Q: The target is a helix-turn-helix transcriptional regulator from Actinomycetes: MARATAPRKHSARPAPPRKRRYRERSGLTAALDVVGERWTLLLVRELLRAPRRYGELLEALPGIGTNLLVNRVRDLEAAGVLRRVLAPSPQSAVVYELTDRGRTLGPAVDALEAWGDASIDR

The starting antibody Fv, with heavy (HC) and light (LC) chains each numbered sequentially, is: VH: QVQLQESGAGLVKPSETLSLTCGVAGGLSSDYVWSWIRQPPGKGLEWIGEIWYSGRTNYNPSLKSRVTISVDTSKSQFSLKLSSVTAADTAVYYCARINRYKPPIGYFQYWGQGTLVTVSS VL: DIQMTQSPSILSASVGDRVTITCRASQSIFYDLAWYQQKPGKAPTLVIYDARNLQSGVPSRFSGTESGTEFTLTISSLQPDDFATYYCQQYISAPTTFGQGTKLEIK

Structure prediction before any mutation:
Amino acid sequence: MARATAPRKHSARPAPPRKRRYRERSGLTAALDVVGERWTLLLVRELLRAPRRYGELLEALPGIGTNLLVNRVRDLEAAGVLRRVLAPSPQSAVVYELTDRGRTLGPAVDALEAWGDASIDR
Amino acid sequence: QVQLQESGAGLVKPSETLSLTCGVAGGLSSDYVWSWIRQPPGKGLEWIGEIWYSGRTNYNPSLKSRVTISVDTSKSQFSLKLSSVTAADTAVYYCARINRYKPPIGYFQYWGQGTLVTVSS
Amino acid sequence: DIQMTQSPSILSASVGDRVTITCRASQSIFYDLAWYQQKPGKAPTLVIYDARNLQSGVPSRFSGTESGTEFTLTISSLQPDDFATYYCQQYISAPTTFGQGTKLEIK
């Protein structure tokens, strides 16, 4: 039988670093505050294609760690870019989908992809 | 304000069918999924299955061959039938609700009070 | 099916203690995990949803954390009202599954 832990933790863990803010205050920096982290726009692109279960997101983003994907999904949910819904098929499951606001990122993602395609010829 | 209330016979004979109804004050809608959950005395919680407003069901594979969940939208009710019961089916039975589109998604904020069903000769 | 393994099964503690209950999922469930408190003769009541979010009306001494497939419920200073059985639940996909429970008893 396990016993409750009575003492407080060791000396305090360092507080998480605060996220740095851009000194510039503009529409672009506001957008980057939401989608500027690594993996985030790739996640948005996957969700522009279809609502996804968590396993489908992991498969579509090879190399992302599970904890990082969770953080990106939580951040986008908190920003109102994606939401969770319960889907009936094939088994009842939580799926992640873009909100109406999140879908308005579509043209920006398309433009970045086109710009990148023009740069990738090797 | 949602209120969920289980009703049905509290004593069922072995090999017969357990039948329960959950009344939903405030009505049914396609925004919600309705579930049955049971708890044998002194044991943990077991999800039995769910029904959607459309009538689509998902059942726990462990019980699937014996479970029928149905919905009556005109009476704001959904029901559970569990066939071929044995003493192992003695439990408190709860109905519960989850949301599809807004929290609570997938977890149960609203439970009925529960009803004990005893399977005995 | 996703198995939820809860530990310990029984936890004896005194008022004022800090207690921690652990739930481990057999595969990734993201943050789609809830904690419930159940007192004898009553339905479970929601404590934590989405792994770390406190349900409205729940005292701030309750908290949840996650790391990978390991989830914890912590009560920072145990009160008499907190002696109950606690269950975790994954809800990423059906069948939704619960841990087997942790009974928190007065020492």

A: Every structure and binding outcome here comes from computation, and none from measurement.

Q: What happens with the first candidate, LC T96W?

A: LC Thr96, in CDR-L3, has no steady contact with the target. The mutation is strongly favored by the calculation, and this candidate becomes the incumbent, the design on which new mutations are made. The tryptophan lies against target Leu86 and Ser92, so its large ring probably fills space that threonine leaves empty. Elsewhere, HC Asn58 gains a hydrogen bond to target Ser92, while HC Ile98 loses contact with target Leu86 and LC Ser28 loses its backbone hydrogen bond to target Tyr54.

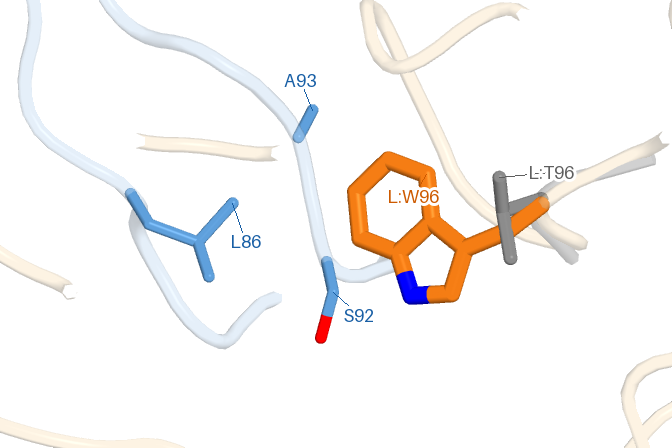
LC T96W is shown with the old side chain in gray, the new one in orange, and target Leu86, Ser92 and Ala93 in blue. In every panel, a dashed line is a polar contact in that particular model; the text goes by what most predictions agree on, which may be fewer bonds.

Q: With LC Trp96 in place, what about HC R100V?

A: HC Arg100, in CDR-H3, forms a backbone-to-backbone hydrogen bond with target Leu86. The predicted effect is negative, so arginine stays. Valine keeps that bond, but neighboring HC Tyr101 comes away from target Val85. A short, branched side chain may alter how the loop sits.

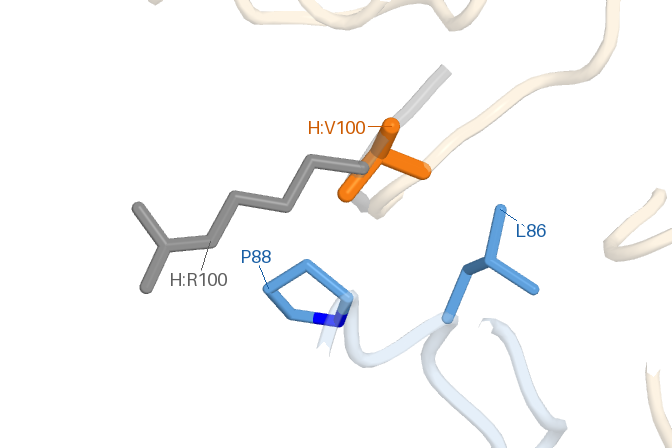
HC R100V is shown beside target Leu86 and Pro88.

Q: How does HC R56T fare?

A: In CDR-H2, HC Arg56 hydrogen-bonds to the backbone of target Pro88 and Pro90 and rests against Pro88 and Ser89. Threonine is predicted to improve binding and is carried forward. It only grazes target Pro88, so the contacts do not explain the gain. Possibly, holding a flexible, charged arginine against this loop costs more than its hydrogen bonds return.

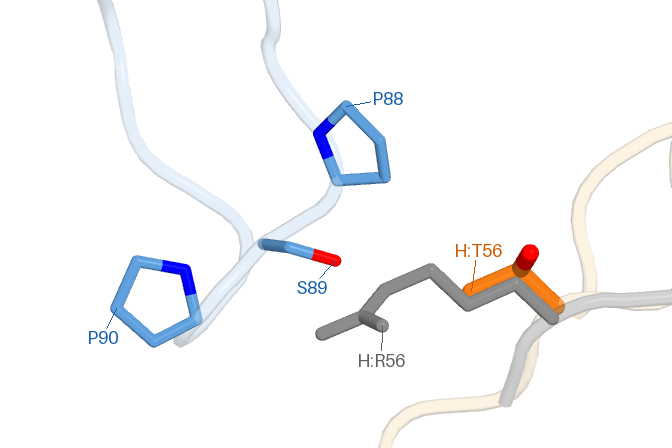
HC R56T appears with target Pro88, Ser89 and Pro90.

Q: What does LC I92K do?

A: LC Ile92, in CDR-L3, sits against target Tyr54 and pairs its backbone with that of target Val94. This candidate is disfavored by the calculation. Lysine retains both interactions, leaving no obvious cause, though a charged side chain may suit the tyrosine ring less well than a compact hydrophobic one.

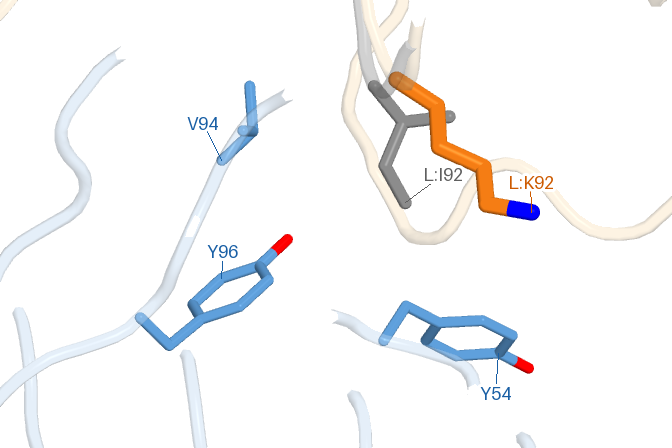
LC I92K is drawn with target Tyr54, Val94 and Tyr96.

Q: And LC F30L, in CDR-L1?

A: LC Phe30 occupies a hydrophobic patch formed by target Tyr54, Leu57, Leu69, Val70 and Tyr96. The mutation is predicted to be harmless but brings no clear gain, so the incumbent stands. Leucine trades target Leu57 for Val73, and LC Tyr31 stops resting against target Glu77. The patch apparently does not require an aromatic ring.

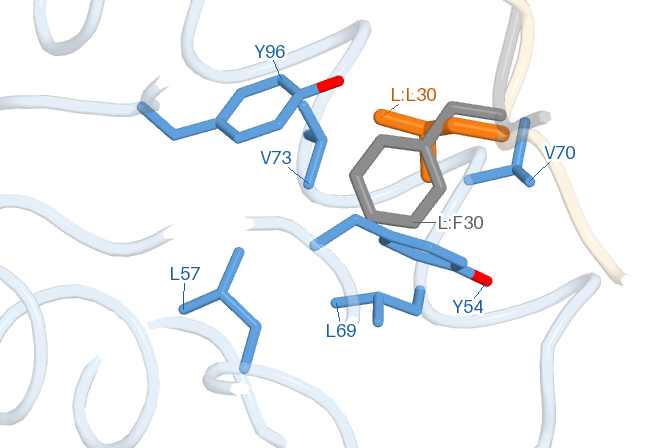
LC F30L is shown among target Tyr54, Leu57, Leu69, Val70, Val73 and Tyr96.

Q: What is the prediction for HC W52M?

A: HC Trp52, in CDR-H2, lies across target Leu86, Ala87 and Pro88. Methionine is predicted to impair binding. Of that stretch it reaches only Pro88, although LC Ile92 picks up a contact with target Tyr96. A slender side chain probably cannot replace the broad face of the indole ring.

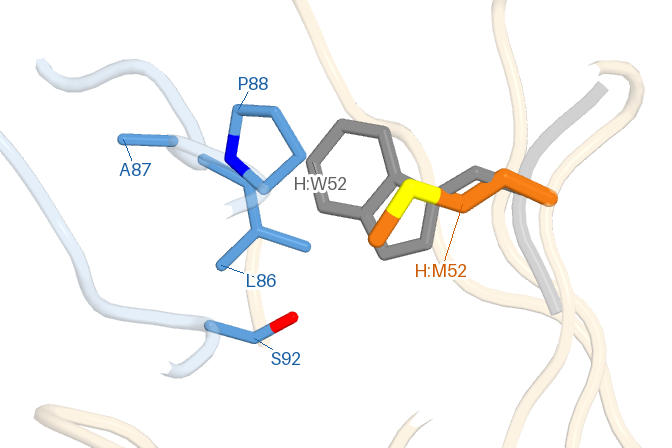
HC W52M appears beside target Leu86, Ala87, Pro88 and Ser92.

Q: How about HC W52L at the same position?

A: The incumbent still has tryptophan covering target Leu86 through Pro88, and against it the predicted effect of leucine is negative. Like methionine, leucine touches only Pro88. Together these candidates suggest that the position needs a wide surface as well as hydrophobicity.

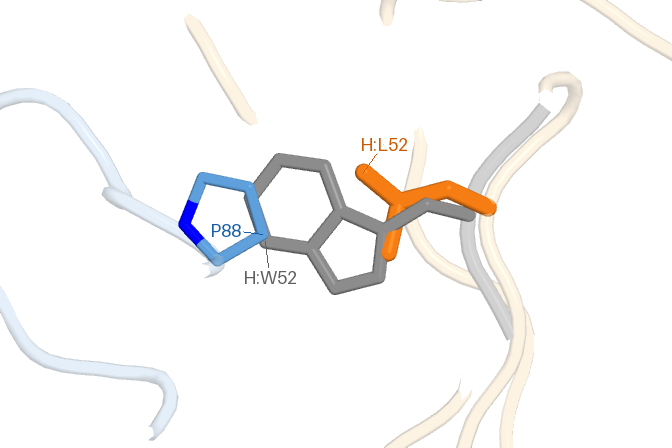
HC W52L is shown near target Pro88, with the old binder superimposed on the new pose.

Q: What comes of LC D32G?

A: LC Asp32, in CDR-L1, makes a salt bridge with target Arg84 and a hydrogen bond to target Tyr96. The mutation is predicted to be harmful. Glycine holds no lasting contact with the target, and the likely cost is the missing carboxylate, which complements the arginine's positive charge.

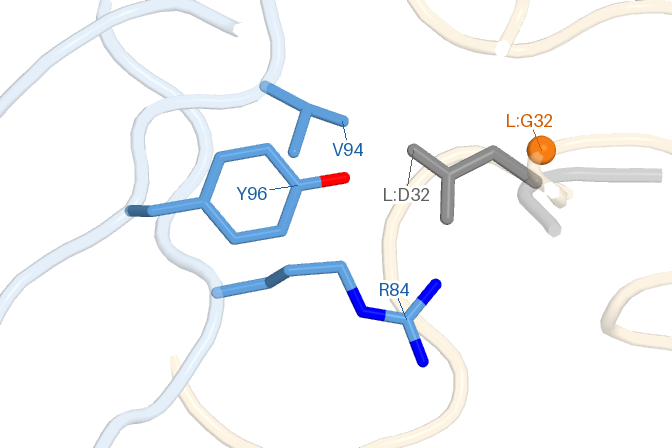
LC D32G is drawn with target Arg84, Val94 and Tyr96.

Q: And next door, LC Y31N?

A: LC Tyr31 nestles against target Val73, Arg74, Glu77 and Arg84, and hydrogen-bonds to Glu77. This candidate is strongly disfavored by the calculation. Asparagine contacts only Arg74, probably because it is too short to span the target's helix and strand as tyrosine does. The losses also spread: HC Tyr101 leaves target Val85, and hydrogen bonds disappear between HC Asn58 and target Pro88 and between LC Asp50 and target Arg74.

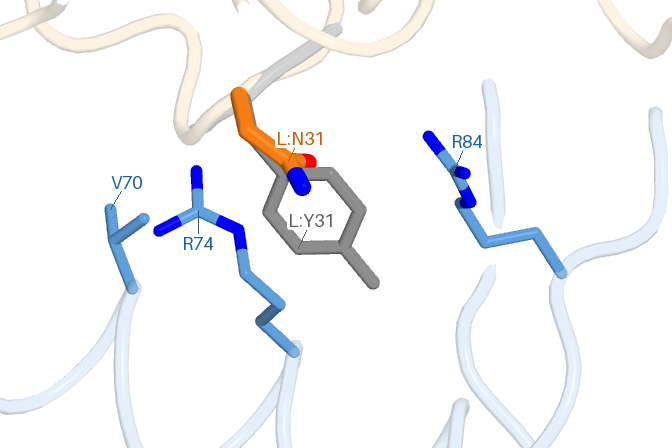
LC Y31N is shown with target Val70, Arg74 and Arg84, with the old binder overlaid on the new pose.

Q: How does HC R100K compare with the incumbent?

A: HC Arg100 meets target Leu86 through their backbone hydrogen bond. The predicted effect is neutral, and arginine is retained. Lysine preserves the bond and, unlike valine, leaves HC Tyr101 on target Val85. The position seems to prefer a long, positive side chain, though these candidates cannot separate shape from charge.

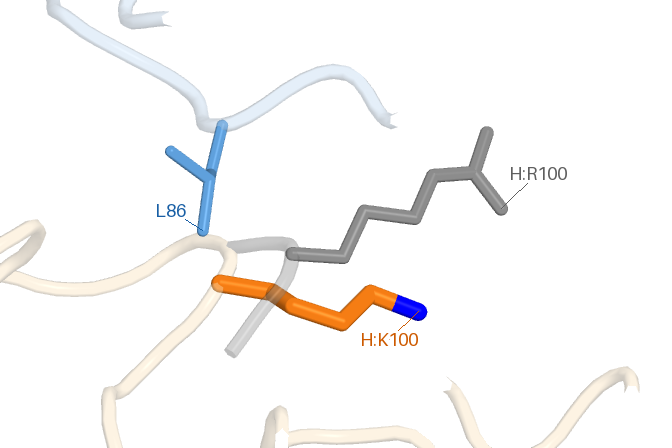
HC R100K appears next to target Leu86.

Q: What happens with HC N58L?

A: HC Asn58, in CDR-H2, hydrogen-bonds to target Ser92 and to the backbone of target Pro88. Leucine is predicted to impair binding severely. It leans on target Gln91 and Ser92, and LC Ile92 gains contact with target Tyr96, but the asparagine's hydrogen bonds are gone. This part of the target loop probably needs a polar partner.

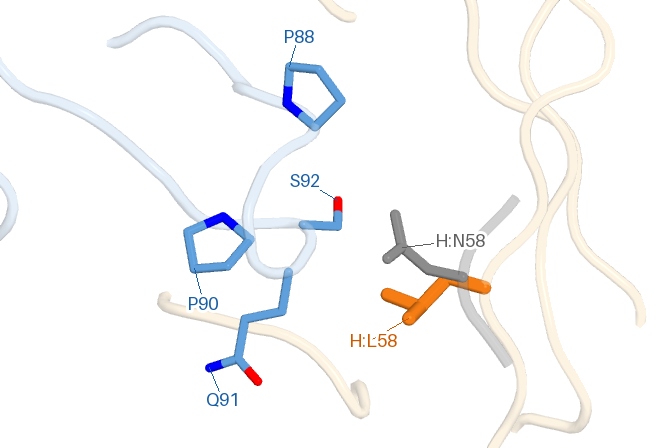
HC N58L is drawn beside target Pro88, Pro90, Gln91 and Ser92.

Q: What about HC I98L?

A: In the incumbent, HC Ile98 of CDR-H3 is back in contact with target Leu86. The calculation disfavors the mutation. Leucine touches the same residue, so the contacts offer no explanation. The different branching of the two isomers may affect how closely they fit.

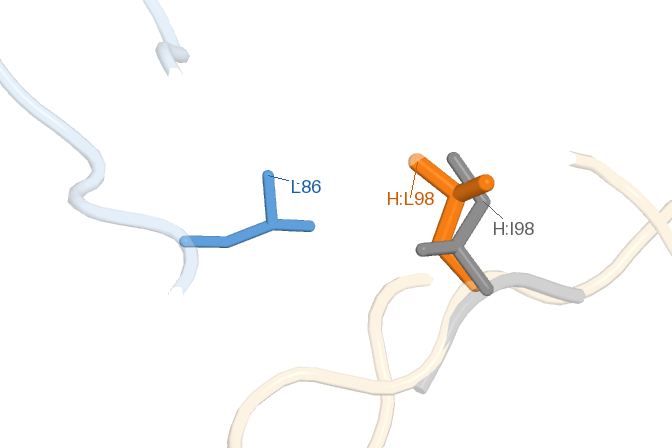
HC I98L is shown with target Leu86.

Q: How does LC A94H turn out?

A: LC Ala94, in CDR-L3, sits against target Ser92, and their backbones share a hydrogen bond. The predicted effect is strongly negative. Histidine loses the bond and merely brushes Ser92, and LC Trp96 loses its contact with that serine too. The ring is probably too bulky to let the backbones approach.

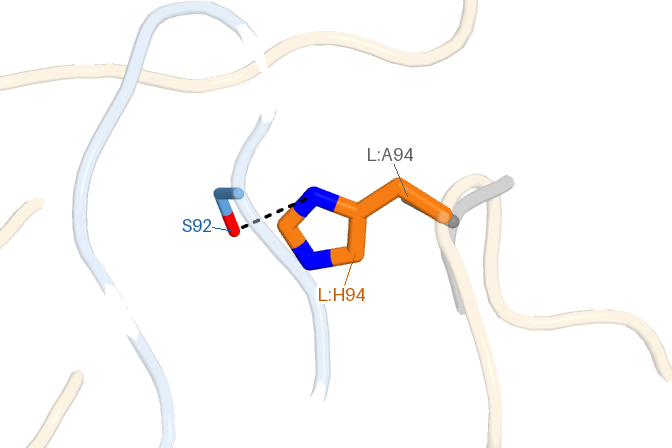
LC A94H appears beside target Ser92.

Q: And LC Y91Q?

A: LC Tyr91, also in CDR-L3, makes only glancing contact with target Arg84 and Val94. The mutation is predicted to be harmful. Glutamine skims the same residues, but HC Asn58 loses its hydrogen bond to target Pro88, and LC Tyr31 no longer rests against target Glu77. The ring may act indirectly, by supporting the binding loops around it.

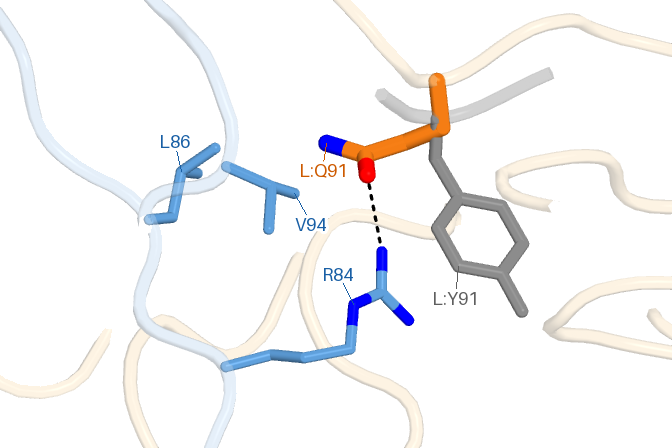
LC Y91Q is drawn with target Arg84, Leu86 and Val94.

Q: What is the prediction for LC F30M?

A: LC Phe30 still contacts target Tyr54, Leu57, Leu69, Val70 and Tyr96. Methionine is predicted to be helpful, and this candidate becomes the incumbent. It exchanges target Leu57 for Val73, while LC Trp96 loses contact with target Leu86. Leucine reaches the same partners without a gain, so the contacts alone do not account for the difference. Methionine's flexible, unbranched chain may conform better to the patch.

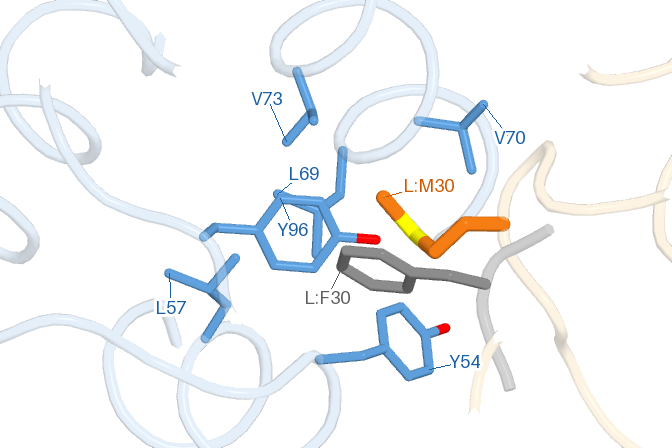
LC F30M is shown among target Tyr54, Leu57, Leu69, Val70, Val73 and Tyr96.

Q: With LC Met30 in place, what does LC A94Y do?

A: LC Ala94 still lies against target Ser92, bonded backbone to backbone. Tyrosine is predicted to impair binding greatly. It makes only faint contact with target Leu86 and Ser92, and the binder shifts position. Hydrogen bonds from HC Glu50 to target Ser92 and from HC Arg100 to target Leu86 vanish, as does the contact of HC Tyr101 with target Val85. LC Asp32, Ile92 and Trp96 gain packing against target Arg84, Val94 and Leu86, respectively, without making up the loss. As with histidine, crowding is the likely cause.

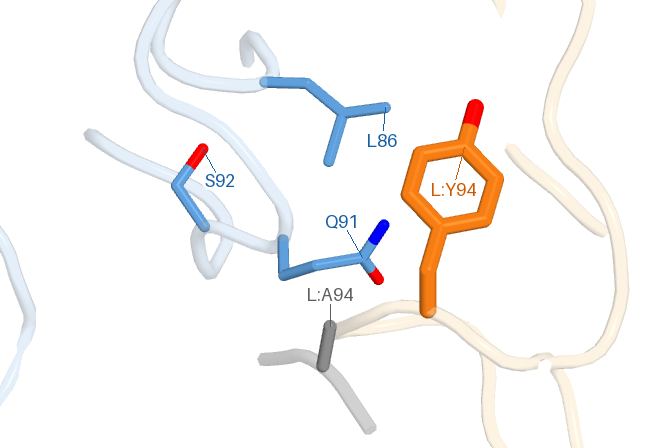
LC A94Y appears with target Leu86, Gln91 and Ser92.

Q: Which candidate is best overall?

A: The one combining LC T96W, HC R56T and LC F30M, which the calculation strongly favors over the start: VH: QVQLQESGAGLVKPSETLSLTCGVAGGLSSDYVWSWIRQPPGKGLEWIGEIWYSGTTNYNPSLKSRVTISVDTSKSQFSLKLSSVTAADTAVYYCARINRYKPPIGYFQYWGQGTLVTVSS VL: DIQMTQSPSILSASVGDRVTITCRASQSIMYDLAWYQQKPGKAPTLVIYDARNLQSGVPSRFSGTESGTEFTLTISSLQPDDFATYYCQQYISAPWTFGQGTKLEIK

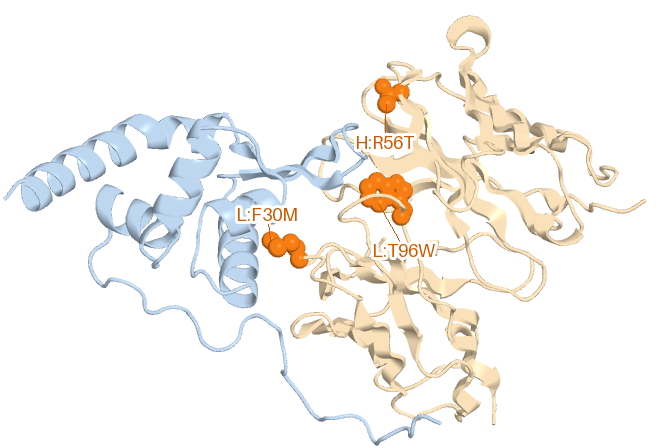
The whole final complex is shown with the target in pale blue, the binder in pale orange, and side chains that differ from the start as orange spheres.

Q: What does this target want from a binder?

A: The predictions favor hydrophobic cover in two areas. Around target Tyr54, Leu69 and Val70, they prefer methionine at LC 30 to phenylalanine or leucine, with LC Ile92 also on Tyr54. From target Leu86 to Ser92, they favor broad tryptophans at HC 52 and LC 96, plus isoleucine at HC 98.

The favored polar pairings are LC Asp32 with target Arg84, LC Tyr31 with target Glu77, and HC Asn58 with the backbone of target Pro88. HC Arg100, LC Ile92 and LC Ala94 add backbone-to-backbone hydrogen bonds, yet their side chains matter too: arginine or lysine suits the first, a hydrophobic residue the second, and a small one the third. Despite making little direct contact, threonine is preferred to arginine at HC 56, and tyrosine to glutamine at LC 91.

Above all, the predictions argue against bulky rings at LC 94, shortening LC Tyr31 to asparagine, and trading the hydrogen bonds of HC Asn58 for hydrophobic contact.